# Side-chain replacements in a minibinder for a WG repeat-containing protein

The target is a WG repeat-containing protein from a Chitinophagaceae bacterium, possibly just one domain of it.

Target sequence: MKKLYLLLILSGVILAGCSKRVYYEDDIDPDYWMRTHEKGIVAYVDYFSGNYIVDTNNGYAVIEAWGSITPREYDREYGNFSNPGVQTIYNREGGYFTEGRVIDSWLTWSEAMYLLEDISE

The binder is a helical miniprotein of 75 residues.

Starting sequence: QESREDSRRALRLYEELKEALEQGDPGYRELEEEFEEIIRKNAGDPEFKAKFKSKYRELRREAREAEEELERERQ

Folding the sequences together gives this model.
Amino acid sequence: MKKLYLLLILSGVILAGCSKRVYYEDDIDPDYWMRTHEKGIVAYVDYFSGNYIVDTNNGYAVIEAWGSITPREYDREYGNFSNPGVQTIYNREGGYFTEGRVIDSWLTWSEAMYLLEDISE
Amino acid sequence: QESREDSRRALRLYEELKEALEQGDPGYRELEEEFEEIIRKNAGDPEFKAKFKSKYRELRREAREAEEELERERQ
Repeated sequence: MKKLYLLLILSGVILAGCSKRVYYEDDIDPDYWMRTHEKGIVAYVDYFSGNYIVDTNNGYAVIEAWGSITPREYDREYGNFSNPGVQTIYNREGGYFTEGRVIDSWLTWSEAMYLLEDISE
Repeated sequence: QESREDSRRALRLYEELKEALEQGDPGYRELEEEFEEIIRKNAGDPEFKAKFKSKYRELRREAREAEEELERERQ
């Protein structure tokens, strides 16, 4: 009992330390994700804030960084870019899942750039 | 130290990029890549951010305008 209890405490501490960065590939099938989610091509990145713009078939979307890896321009990303809020995003070039907050979508370039600059301090 | 070297290199690249963009020299693309790598490396440093955030934003606008102009001239 005491030894098992100590093992469970140590395991819990280790698991709690692995938070909110990137998802491992084996948790979600990337091919299925890409077939079922909107494609965006990263059009502009502000590397100081980590905020960026993706170019989608419906227009530009502005993504606020959510404590995760900043993409590079021209990366292909897949996610629910049409809905505001924190969304799971797959970056194909990096082979990782991450989170980004969709601030607004279906924008023109000028609207997206204005919004990006406004939120990127 | 390395942070000060990166700041000096970034400033030189900024000045070279401004000149290349003014002259319409397509060599700015290679300079822009090098500048971007230094920005990415140092973006988390508050002193570097204070010196280069506005310069980087300005250059990105000018480079985009230059690319748009070159594309129009090809058509």

The site spans target strand residues A43 to D46 and Y60, loop residues Y47, F48, R72, E73, S120 and E121, and helical residues W109 and E117. Binder helices 2 and 3 face it. Below, target residues are always labelled as such; all others are the binder's.

None of these binders has been made or tested, and every structure and binding effect is computed. Each trial modifies the parent sequence, the best design so far, which changes only when a variant outranks it.

## Trial 1: I39V + G44K + F52M

I39 in helix 2 packs against target F48, which F52 in helix 3 only grazes. Loop residue G44 has no lasting contact. Are these replacements positive, negative or null for predicted affinity?

Result: Negative, most likely. The new residues keep much the same contacts, but E36 and Y56 lose hold of target Y47. The binder may sit differently, though no single replacement can be blamed.

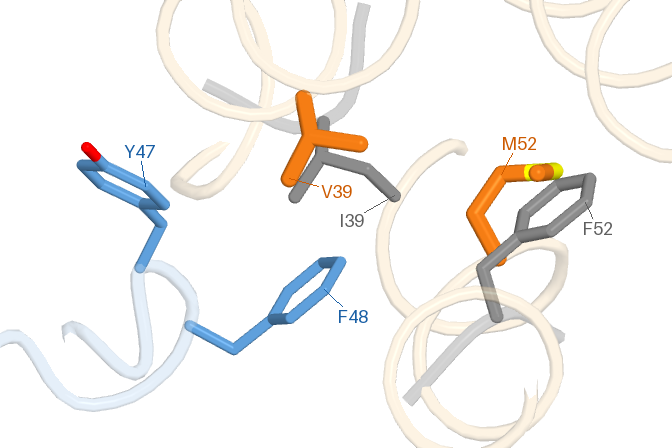
I39V and F52M beside target Y47 and F48, with old side chains gray, new ones orange and target residues blue. In every panel, a dashed line is a polar contact in that particular model; the text follows the consensus of the predictions, so the two can differ.

## Trial 2: E36K + R60T

E36 in helix 2 packs and hydrogen-bonds with target Y47, close to the like charge of target E73. R60 in helix 3 touches target Y44, bonds to the target V45 backbone and pairs with target E73. Is the variant predicted to bind worse than the parent sequence?

Result: No, it is predicted to bind better, and both replacements are kept. K36 takes over the salt bridge, probably relieving repulsion. T60 still touches target Y44, while Y56 gains that ring and the backbone bond. I39 also reaches target Y47.

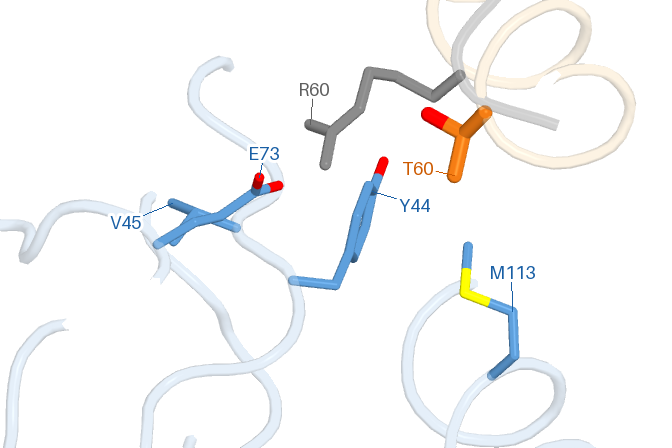
R60T with target Y44, V45, E73 and M113.

## Trial 3: K36I + I39V

K36 pairs with target E73, and I39 lies against target Y47 and F48. Do the replacements favour or disfavour binding in the model?

Result: They favour predicted binding and are carried forward. I36 trades the salt bridge for packing on target Y47, V39 retains only target F48, and T60 gains a hydrogen bond to target Y44. Covering the tyrosine ring may be worth more than an exposed ion pair.

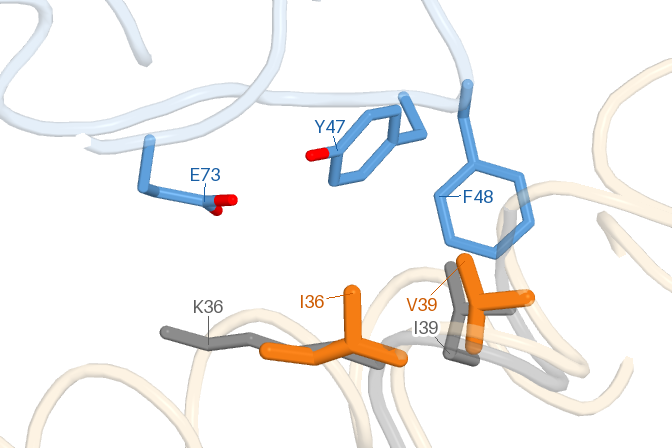
K36I and I39V near target Y47, F48 and E73.

## Trial 4: F52W + Y56R

F52 skims target F48. Y56 packs against target Y47 and F48 and bonds to the target V45 backbone. Is the expected effect on affinity positive, negative or null?

Result: Most likely strongly negative, with no reliable placement of the binder. Arginine may be a poor substitute for a ring among aromatics, and tryptophan may crowd its neighbours.

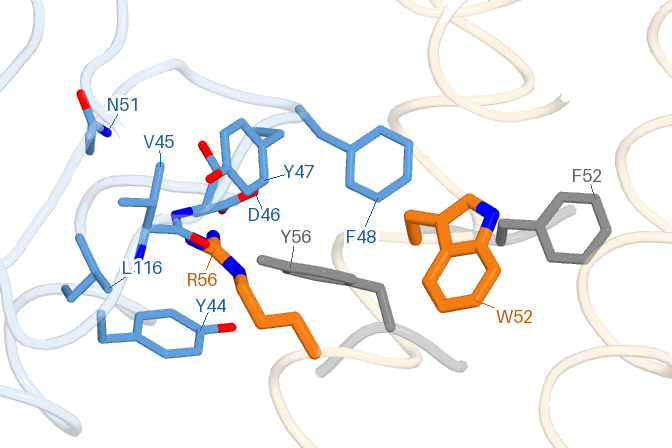
F52W and Y56R laid onto the parent's pose, near target V45, Y47 and F48.

## Trial 5: R40T + R64Y

R40 in helix 2 lies along target Y47 and R72, despite sharing the latter's charge. R64 in helix 3 rests on target W109. Is this variant expected to bind worse than its parent?

Result: Yes, far worse in the prediction, and its position is uncertain. Threonine probably lacks the reach of R40; the tyrosine's share of the loss is unknown.

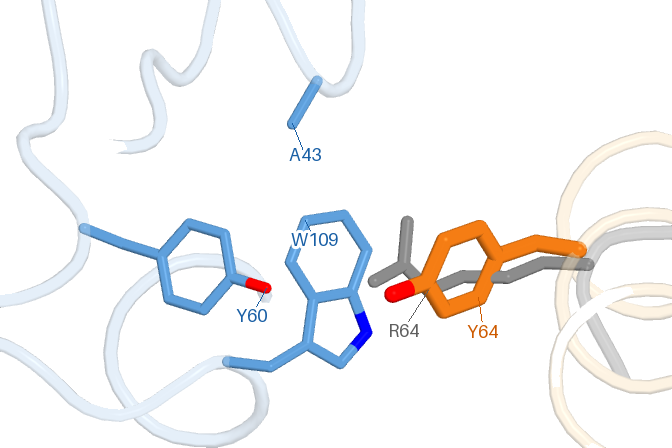
R64Y overlaid on the parent's pose, with target A43, Y60 and W109.

## Trial 6: E37R + F48Y + R57K

E37 in helix 2 forms a salt bridge with target R72. In helix 3, binder F48 meets target F48, while R57 pairs with target D46, touches target E117 and bonds to the target S120 backbone. Is predicted binding favoured or disfavoured?

Result: It is heavily disfavoured, and no convincing complex emerges. Placing a positive charge opposite target R72 is a plausible cause, although the added hydroxyl or shorter lysine could contribute.

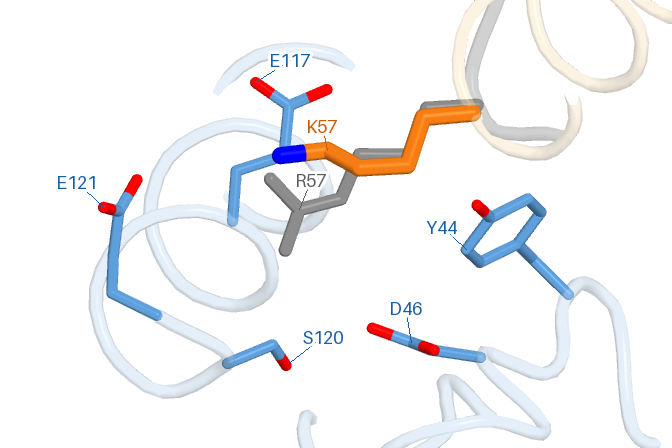
R57K among target Y44, D46, E117, S120 and E121.

## Trial 7: E37L + R40N

Both old residues meet target R72, E37 by charge pairing and R40 by packing, which extends to target Y47. How should the pair be rated for predicted affinity?

Result: Very negative, most likely, with no dependable binding mode. Leucine cannot form the salt bridge and asparagine is short, so this target loop probably loses support.

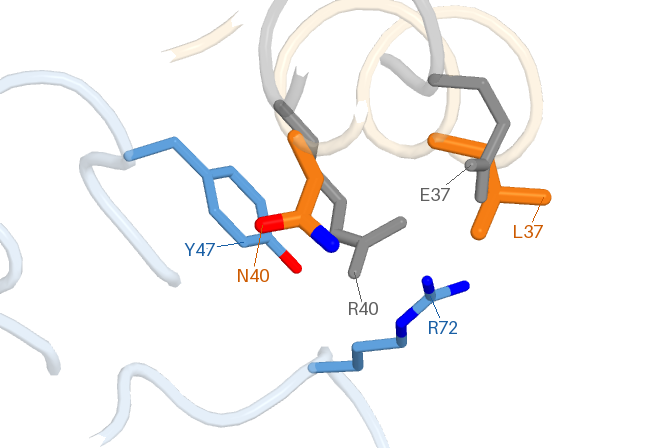
E37L and R40N beside target Y47 and R72.

## Trial 8: A43M + Y56F

A43 in helix 2 and Y56 both touch target Y47 and F48, and Y56 also bonds to the target V45 backbone. Does the model make this variant a worse binder than its parent?

Result: Yes, predicted binding is much worse and the pose is unresolved. Phenylalanine lacks the hydroxyl for that bond, and methionine may overfill the alanine's space. Either could be responsible.

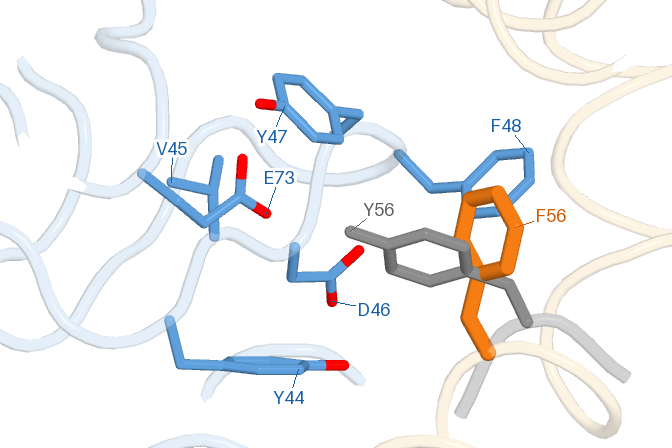
Y56F superimposed on the parent's pose, near target V45, Y47 and F48.

## Trial 9: R4E + E32K + T60M

Neither R4 in helix 1 nor E32 in helix 2 holds a stable target contact. T60 packs and hydrogen-bonds with target Y44. Are the replacements expected to help or hinder binding?

Result: They are expected to help, and all enter the parent sequence. K32 pairs with target E73, M60 packs on target Y44, and E4 makes no contact. The new ion pair and longer nonpolar side chain may outweigh the hydrogen bonds lost from T60 and, at target S120, from R57.

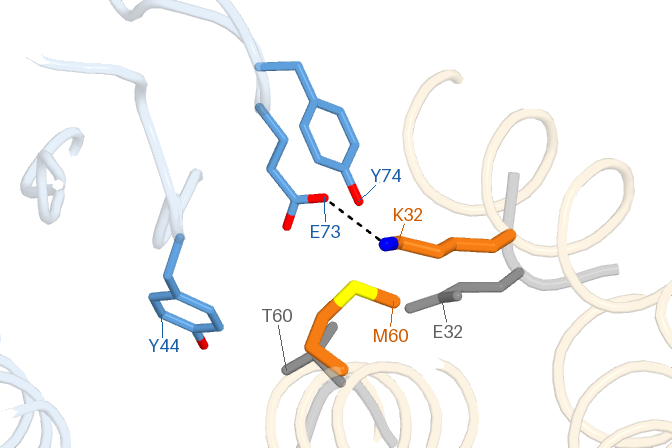
E32K and T60M with target Y44, E73 and Y74.

## Trial 10: F48Y + Y56H + R57I

Binder F48 touches target F48. Y56 lies against target Y44, Y47 and F48 and keeps its backbone bond, while R57 now only brushes target Y44, E117 and S120. Is this positive, negative or null for computed affinity?

Result: Most likely sharply negative, and the binder cannot be placed with confidence. Histidine probably cannot reproduce both the tyrosine's packing and its reach, though F48Y also featured in an earlier loss.

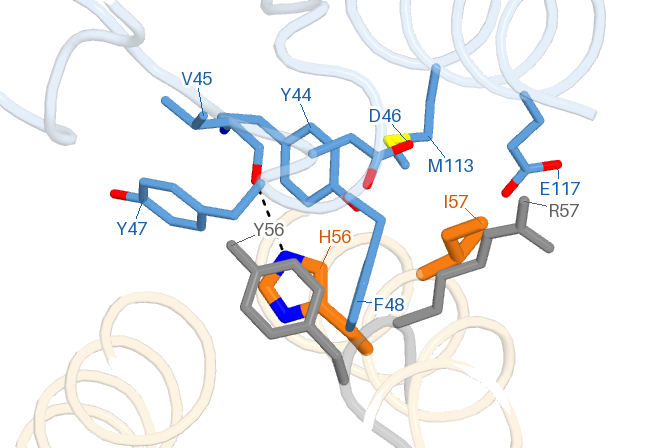
Y56H and R57I near target Y44, V45, Y47, F48 and E117.

## Trial 11: F48L + R64K

Binder F48 packs with target F48. R64 rests on target W109 and hydrogen-bonds to target Y60. Is binding predicted to be worse than the parent's?

Result: Yes, far worse in the model, although both new residues keep those contacts. Y56 gains a hydrogen bond to target E73 and R61 pairs with target E117, but K32 loses its salt bridge and A43 leaves target F48. The smaller leucine may shift the binder; the contacts do not explain so large a drop.

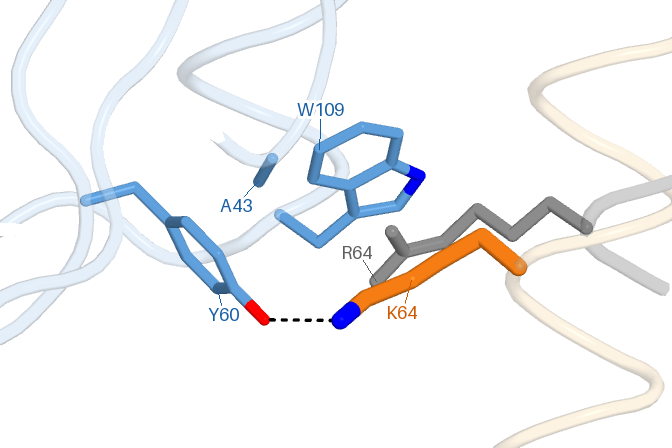
R64K beside target A43, Y60 and W109.

## Trial 12: K49A + Y56T

K49 in helix 3 lies against target F48. Y56 spans target Y44, Y47 and F48 and bonds to the target V45 backbone. Do these replacements favour or disfavour modelled binding?

Result: They strongly disfavour it in the prediction. A49 and T56 still touch target F48, but the other contacts of position 56 vanish and A43 leaves target Y47. Threonine has a hydroxyl, yet appears too short to use it here.

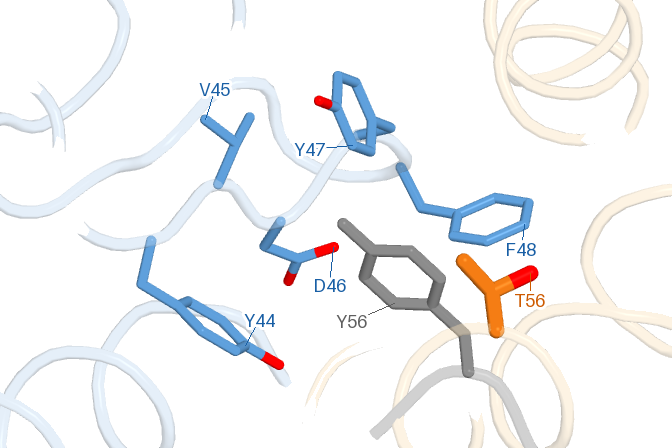
Y56T facing target Y44, V45, D46, Y47 and F48.

## Trial 13: Q1N + K41E + F52M

Q1 at the chain's start and K41 in helix 2 have no persistent target contacts, and F52 scarcely meets target F48. Is the predicted effect on affinity positive, negative or null?

Result: Null, most likely, so the parent sequence stays. The contacts are unchanged. With F52M apparently tolerated and V39 already in the parent, suspicion for trial 1 shifts toward G44K.

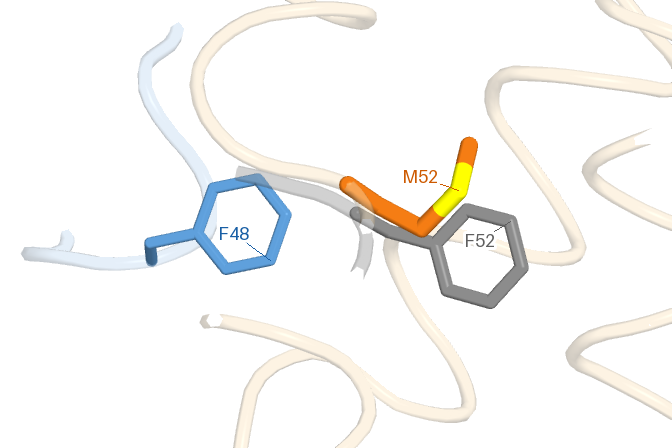
F52M next to target F48.

## Trial 14: I36H + A43E + R64K

I36 packs on target Y47, A43 on target Y47 and F48, and R64 contacts target Y60 and W109. Should this variant be expected to bind worse than its parent?

Result: Yes, it is expected to bind much worse, and no clear pose is found. Burying glutamate against aromatic rings is probably costly, as is making position 36 more polar beside them, but neither is isolated.

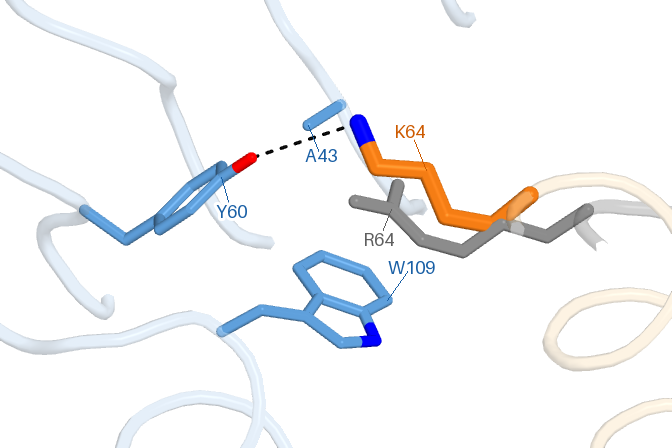
R64K with target A43, Y60 and W109.

## Trial 15: R40Y + R57Y + R64L

R40 touches target Y47 and R72, R57 lightly meets target Y44, E117 and S120, and R64 contacts target Y60 and W109. Is computed binding favoured or disfavoured?

Result: It is greatly disfavoured. Y40 keeps the packing, and Y57 packs on target Y44, D46 and E117, hydrogen-bonding to the aspartate. L64 retains only target W109, and K32 loses its salt bridge. Removing three positive charges near an acidic surface may outweigh the added packing.

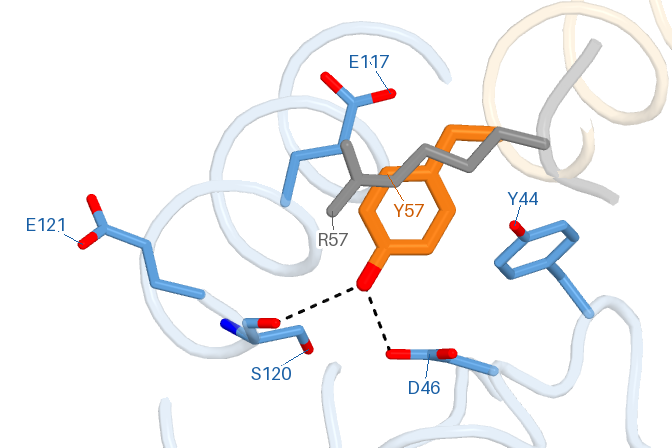
R57Y among target Y44, D46, E117, S120 and E121.

## Trial 16: A43M + K53P

A43 sits against target Y47 and F48. K53 in helix 3 packs on target F48 and bonds to the target S120 backbone. How do these replacements rate for predicted affinity?

Result: Severely negative, most likely, with no trustworthy pose. Proline removes the lysine's bonding group and may kink the helix, while methionine may again be too bulky.

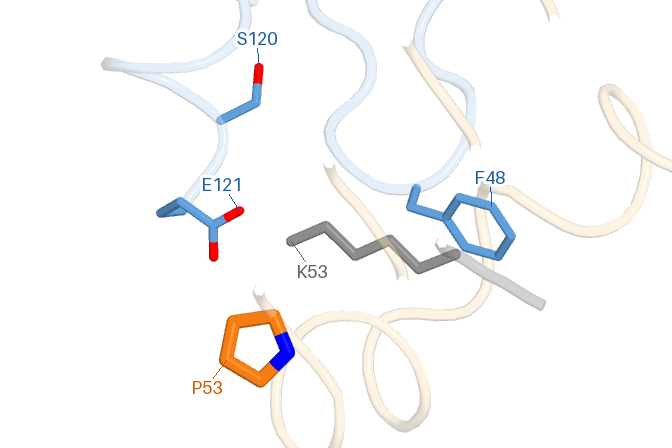
K53P laid onto the parent's pose, near target F48, S120 and E121.

## Trial 17: K49G + R64I

K49 packs against target F48, while R64 covers target W109 and bonds to target Y60. Is the variant a worse binder than its parent in the model?

Result: No, predicted binding is about equivalent, and the parent sequence remains. G49 only grazes target F48, and I64 packs on target Y44 and W109. The K32 salt bridge and K53 backbone bond disappear, perhaps offset as E33 bonds to target Y74, I36 meets target E73 and K53 meets target E121. Neither old residue seems essential, which points to Y56T in trial 12.

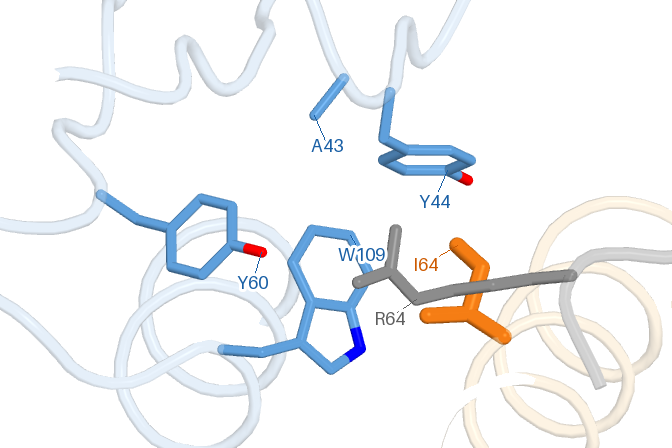
R64I beside target A43, Y44, Y60 and W109.

## Trial 18: A20L + E62L

A20 in helix 1 and E62 in helix 3 have no regular contact with the target. Do the leucines favour or disfavour predicted binding?

Result: They favour it in the model, and both are kept. Neither engages the target, so contacts do not explain the gain. They may steady the binder's own helices.

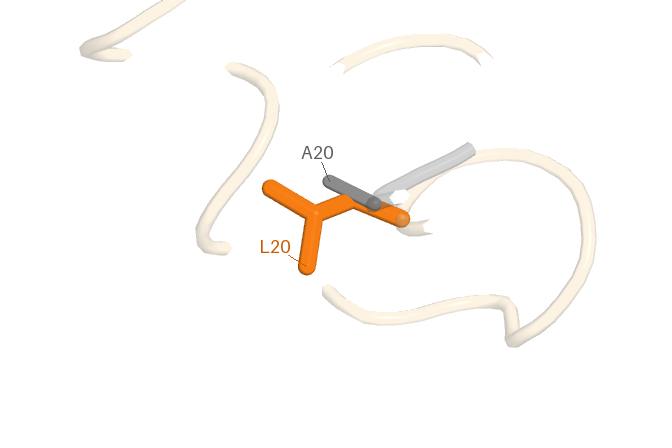
A20L, with no target residue near enough to be drawn.

## The final design

The best design comes from trial 18 and carries R4E + A20L + E32K + E36I + I39V + R60M + E62L. It is predicted to bind far better than the start, with a confidently modelled interface.

Final sequence: QESEEDSRRALRLYEELKELLEQGDPGYRELKEEFIEIVRKNAGDPEFKAKFKSKYRELMRLAREAEEELERERQ

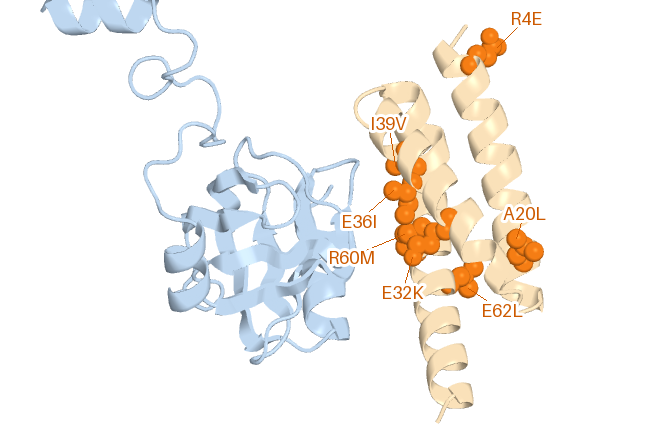
The final complex, with the target pale blue, the binder pale orange and side chains that differ from the start as orange spheres.

## What this target wants from a binder

The predictions favour close packing around target Y44, Y47 and F48. That means tyrosine at binder position 56, whose ring meets those aromatics and whose hydroxyl can reach the target V45 backbone, and a small alanine at 43. Nonpolar I36, V39, F48 and M60 complete the patch, with the long R40 lying over target Y47 and R72.

Around it, they favour complementary charges: K32 for target E73, E37 for target R72, K53 for target E121 and R57 for target E117. Position 64 covers target W109 with arginine or, apparently, isoleucine. Position 49 seems forgiving, and 52 accepts methionine.

They argue against bulk or charge at 43, losing the acid at 37, proline within helix 3, and replacing R40, binder F48, Y56 or R57. Since every trial combines replacements, each of these preferences remains an inference.